User: The target is S-adenosyl-L-methionine methyltransferase from Alphaproteobacteria (possibly one domain of it), and the binder is an 83-residue minibinder.
Target sequence: MSRLDSFIRRMTAQKILLERIAEWIAPVAGPVLELGLGNGRTFDHLREILPGREIFAFDRNLYCHPSCVPDDHHMIVGEIRETLEFCGPRIGAKAALIHCDLGSGDPTTDLATCAWLSPLIDRHLGPGGYVLSGLQLDLDGFDPMDLPEGIRPGRYHLYRKHG
Starting binder, the first incumbent: SESLSEVIKSKIEQVILKNNPELASSPSVKAVFKAEDEDEMIDYLFEVIDEAGYADKLIEMYKEHADEMDQEEFIREFMESLQ
The structures and binding effects discussed here are all computed, plausible estimates from a structure prediction model rather than measurements. First mutant: L58F, on helix 5 of the binder. Does L58F render the binder less effective at binding the target?

Expert: Yes, it is predicted to be less effective, so the incumbent stays. L58 lies against F7 and I8 of the target, an apolar side chain on apolar neighbors. With F58 the model gives no placement of the side chain that can be trusted, so the contacts can't say what goes wrong. One possibility is that the bulkier ring fits poorly where leucine sat.

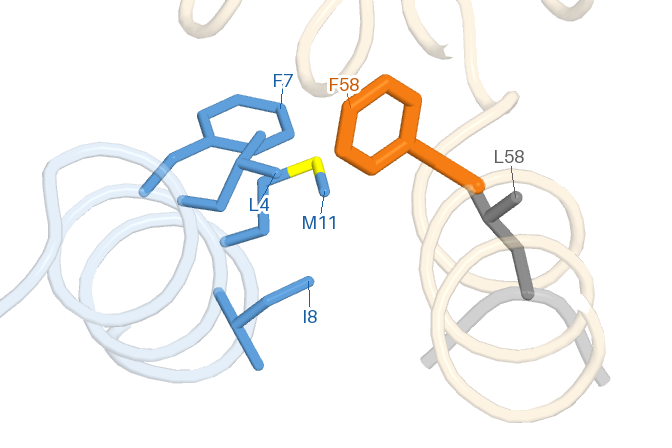
L58F in close-up, with the old side chain gray, the new one orange and target residues L4, F7, I8 and M11 blue. These views use one predicted model apiece and draw its polar contacts as dashes; some don't hold up in repeat predictions, and the text doesn't count them.

User: Next is E51Y, on helix 4. Does the E51Y variant represent an improvement in binding to the target?

Expert: Yes, a predicted improvement, and E51Y becomes part of the incumbent. E51 rests against the target's N39, and Y51 does the same. Elsewhere, the binder's I59 loses its contact with I8. The likely gain is that an aromatic ring offers N39 more surface than a short, charged carboxylate does.

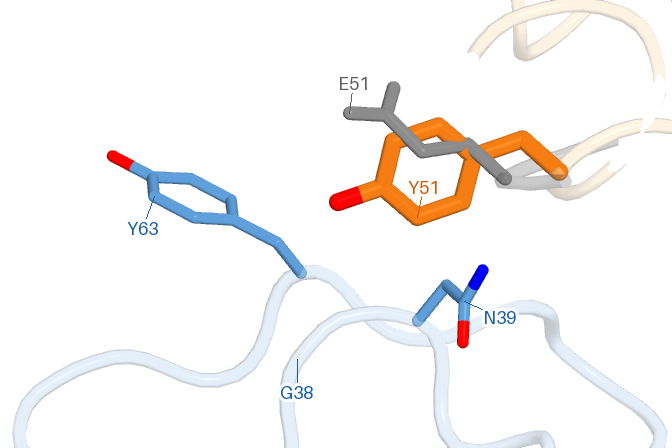
Close-up of E51Y with target residues G38, N39 and Y63.

User: On that new incumbent, take D56K, a charge reversal on helix 5. Classify its effect on interface affinity: enhancing, neutral, or detrimental?

Expert: Neutral, by prediction, so K56 is not carried forward. Neither D56 nor K56 holds a steady contact with the target, which probably explains why even a swap from negative to positive changes so little. I59 regains its contact with I8, with no clear benefit.

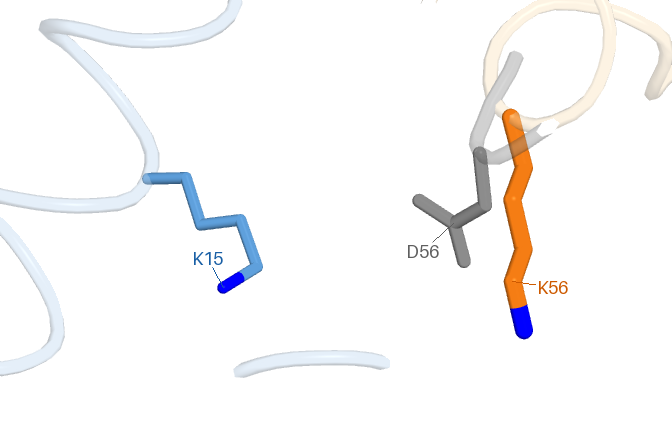
Close-up of D56K with target residue K15.

User: Now S26I, in a loop of the binder. Say whether S26I hurts or helps the binder's binding to the target.

Expert: It helps, according to the model, and I26 joins the incumbent. The contacts don't really explain why. Neither S26 nor I26 touches the target steadily. Two other binder residues do gain contacts, Y51 with G38 and I59 with I8, but whether they account for the improvement is unclear.

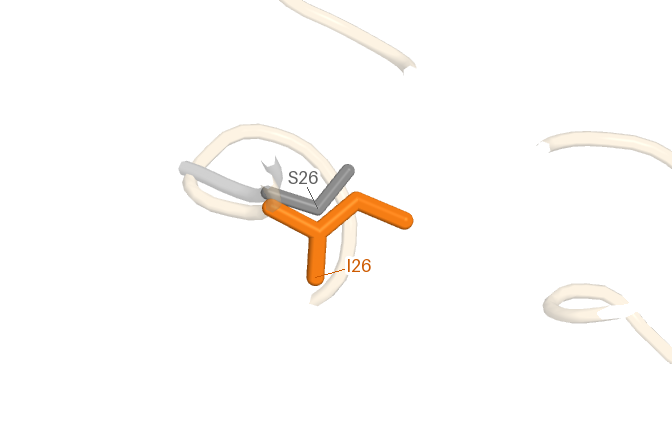
Close-up of S26I, with the old binder laid onto the new pose and no target residue close enough to be drawn.

User: Back to position 51 on helix 4, with the incumbent's tyrosine replaced: Y51R. If I introduce Y51R, does binding go down?

Expert: Yes, predicted binding drops, and Y51 stays. The tyrosine lies against G38 and N39. R51 keeps both neighbors and adds a hydrogen bond from its side chain to the backbone of the target's Y63, yet the mutant still ranks worse. The extra bond apparently doesn't make up for losing the aromatic ring.

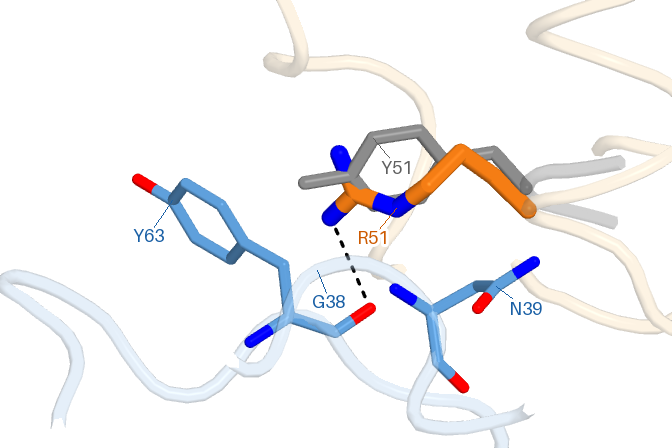
Close-up of Y51R with target residues G38, N39 and Y63.

User: Then F46N, also on helix 4. In the computational model, does F46N tighten or loosen the complex with the target?

Expert: It loosens the modelled complex, so F46 is kept. The phenylalanine covers R3, L4 and F7 of the target, while N46 reaches only F7. Small contacts appear elsewhere, D50 with R41 and L58 with L4, but Q71 loses S2. The likely cost is that a small polar side chain replaces a large apolar one beside L4 and F7.

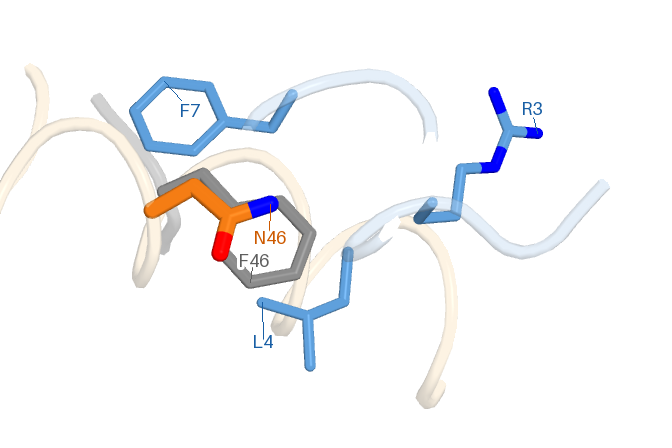
Close-up of F46N with target residues R3, L4 and F7.

User: Next, A55V on helix 5. Does A55V render the binder less effective at binding the target?

Expert: No, it is predicted to be more effective, and V55 enters the incumbent. A55 only grazes R41, whereas V55 sits against M11. This comes despite losses elsewhere: E47's salt bridge with R10, Y51's contact with G38 and I59's with I8. D50 gains contact with R41. The added apolar bulk beside M11 plausibly outweighs what is lost.

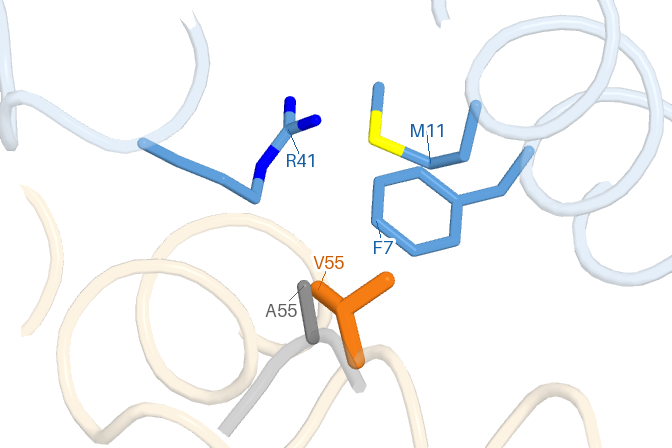
Close-up of A55V with target residues F7, M11 and R41.

User: P27I comes next, on helix 3. Does the P27I variant represent an improvement in binding to the target?

Expert: No; predicted binding is neither better nor worse, and P27 remains. Neither proline nor isoleucine has a steady contact with the target here, so the replacement has little direct way to alter the interface.

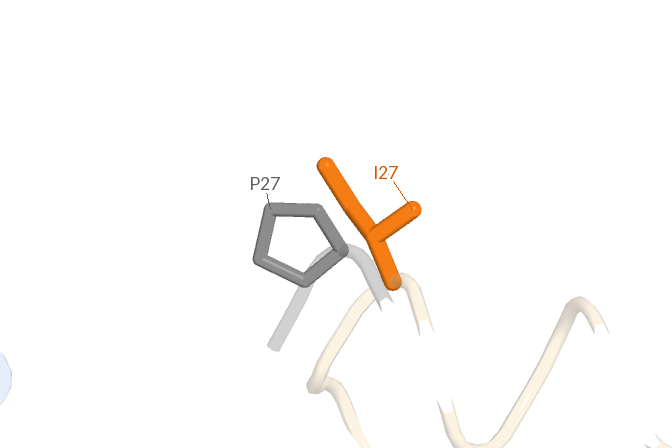
Close-up of P27I, with no target residue close enough to be drawn.

User: What about I59S, on helix 5? Classify its effect on interface affinity: enhancing, neutral, or detrimental?

Expert: Neutral, as predicted, so the incumbent keeps I59. In this incumbent I59 makes only marginal contact with I8, M11 and T12, and S59 makes only marginal contact with I8. Trading an apolar side chain for a small polar one probably costs little because so little of it was engaged.

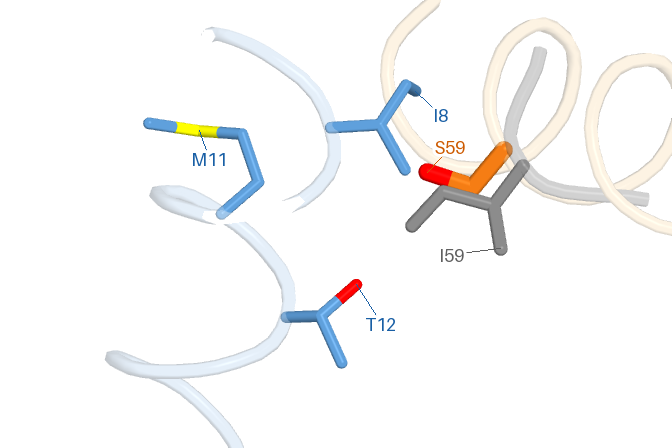
Close-up of I59S with target residues I8, M11 and T12.

User: Now V55T, at the helix 5 position that currently holds valine. Say whether V55T hurts or helps the binder's binding to the target.

Expert: It hurts, in the model's estimate, and V55 stays. V55 rests against M11. T55 does too, and also reaches R41, while I59 regains I8 and D50 loses R41. Valine and threonine are close in size, so the likely difference is polarity: a hydroxyl is a poorer partner for apolar M11 than a methyl group.

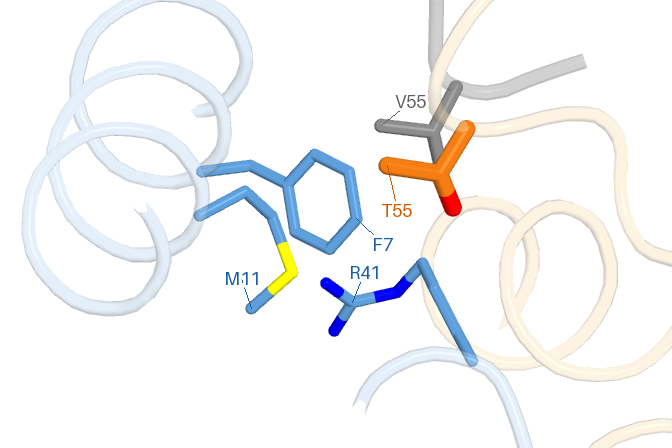
Close-up of V55T with target residues F7, M11 and R41.

User: Next, F74M on helix 6. If I introduce F74M, does binding go down?

Expert: No, predicted binding holds steady, and F74 remains by default. Both side chains lie against L4. Y51, L58 and I59 pick up contacts with G38, L4 and I8 respectively, and D50 loses R41. Both residues are large and apolar, which may be all that L4 requires.

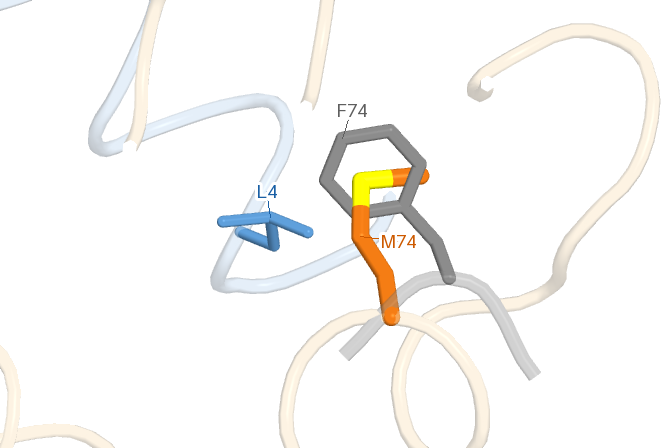
Close-up of F74M with target residue L4.

User: Then D50Q, on helix 4. In the computational model, does D50Q tighten or loosen the complex with the target?

Expert: It tightens the modelled complex, and Q50 joins the incumbent. D50 has a salt bridge with R41 and hydrogen bonds to N39, so the replacement gives up a charge pair. Q50 still hydrogen-bonds to N39 and now also lies against N39, F7 and M11. Y51 regains G38. The longer, uncharged side chain probably suits this mixed polar and apolar patch better than aspartate does.

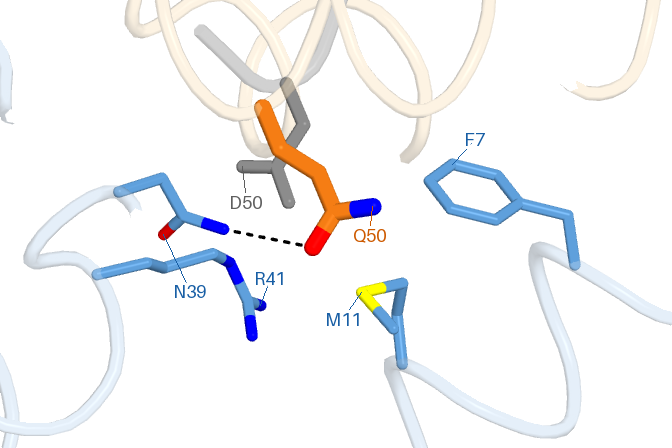
Close-up of D50Q with target residues F7, M11, N39 and R41.

User: Position 51 again, this time Y51D. Does Y51D render the binder less effective at binding the target?

Expert: Yes, and by a wide margin in the predictions, so Y51 stays. The tyrosine lies against G38, N39 and Y63, but D51 hardly reaches N39. Its neighbor Q50 also loses its packing against F7 and N39 and its side-chain hydrogen bond to N39, keeping only a bond from its backbone. A new salt bridge between D56 and R41 doesn't compensate. The small, charged side chain likely leaves the tyrosine's contact surface empty.

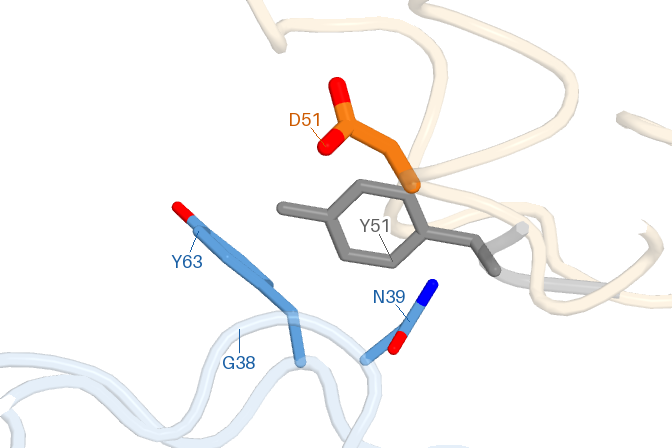
Close-up of Y51D with target residues G38, N39 and Y63.

User: Next is E77V, on helix 6. Does the E77V variant represent an improvement in binding to the target?

Expert: No; binding is predicted to be neither better nor worse, and E77 is kept. Neither side chain steadily contacts the target, so removing the charge has no evident effect on the interface.

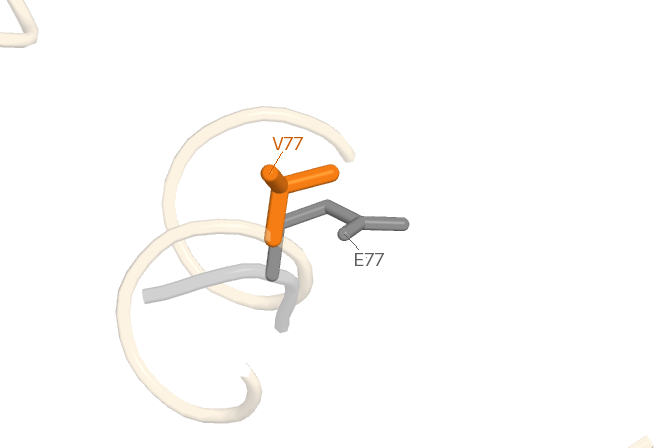
Close-up of E77V, with no target residue close enough to be drawn.

User: Now a mutant with four replacements at once: M41Q and A52L on helix 4, V55L and K63E on helix 5. Classify the combined effect on interface affinity: enhancing, neutral, or detrimental?

Expert: Enhancing, by prediction, and all four enter the incumbent. V55 touches M11 and R41; L55 lies against F7 and M11. A52 grazes H65, and L52 only grazes R41. Positions 41 and 63 have no steady target contact before or after. Q50 shifts from F7 and M11 toward R41, and P27 now meets Y63 while I26 leaves it. Leucine's larger apolar surface at 55 is a plausible contributor, but no mutant separates the four.

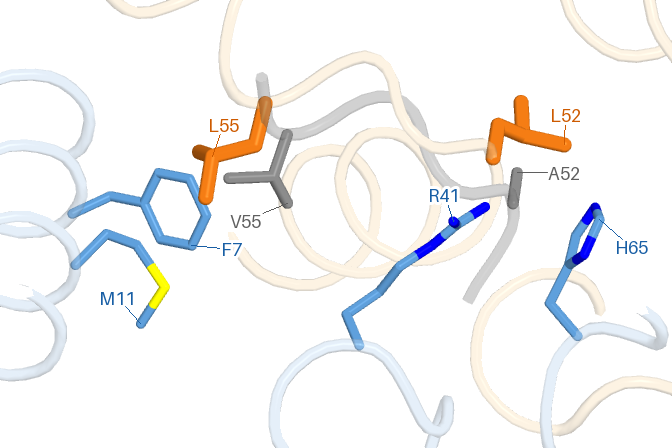
Close-up of V55L and A52L with target residues F7, M11, R41 and H65.

User: Which design stands at the end, and how does it compare with the start?

Expert: The last incumbent is the overall best, predicted to be far better than the starting design. It carries S26I, M41Q, D50Q, E51Y, A52L, A55L and K63E.
Final binder: SESLSEVIKSKIEQVILKNNPELASIPSVKAVFKAEDEDEQIDYLFEVIQYLGYLDKLIEMYEEHADEMDQEEFIREFMESLQ

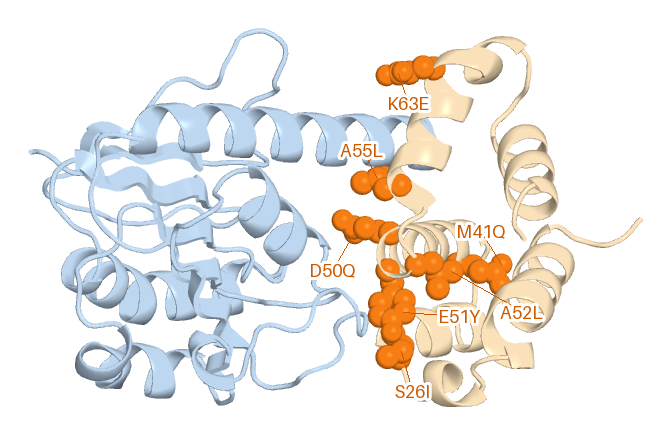
The whole final complex, with the target pale blue, the binder pale orange and the side chains that differ from the start shown as orange spheres.

User: So what does this target want from a binder?

Expert: The predictions favor an apolar core facing L4, F7, I8 and M11. F46 should stay large and apolar, since asparagine there loses ground. L58 is best left as leucine, as phenylalanine does worse. Position 55 favors apolar bulk: valine beats both alanine and threonine, and leucine came in with the winning group, though its own share is unproven. At 74, phenylalanine and methionine serve equally well.

Around N39 and R41, the predictions favor tyrosine at 51 over glutamate, arginine and, most clearly, aspartate. At 50, glutamine beats aspartate even though it gives up a salt bridge.

Other contacts in the final model look useful but were never tested by replacement: D43's salt bridge with R3, Y62's hydrogen bond to D5, and Q71's side-chain hydrogen bonds to the backbone of R3 and L4. Keeping them is the cautious choice.

What to avoid is polar side chains at 46 and 55, and charge at 51. Single changes at 27, 56, 59 and 77 made little difference, so those positions offer freedom. S26I is the caution: it helped without touching the target, so contacts alone don't tell the whole story.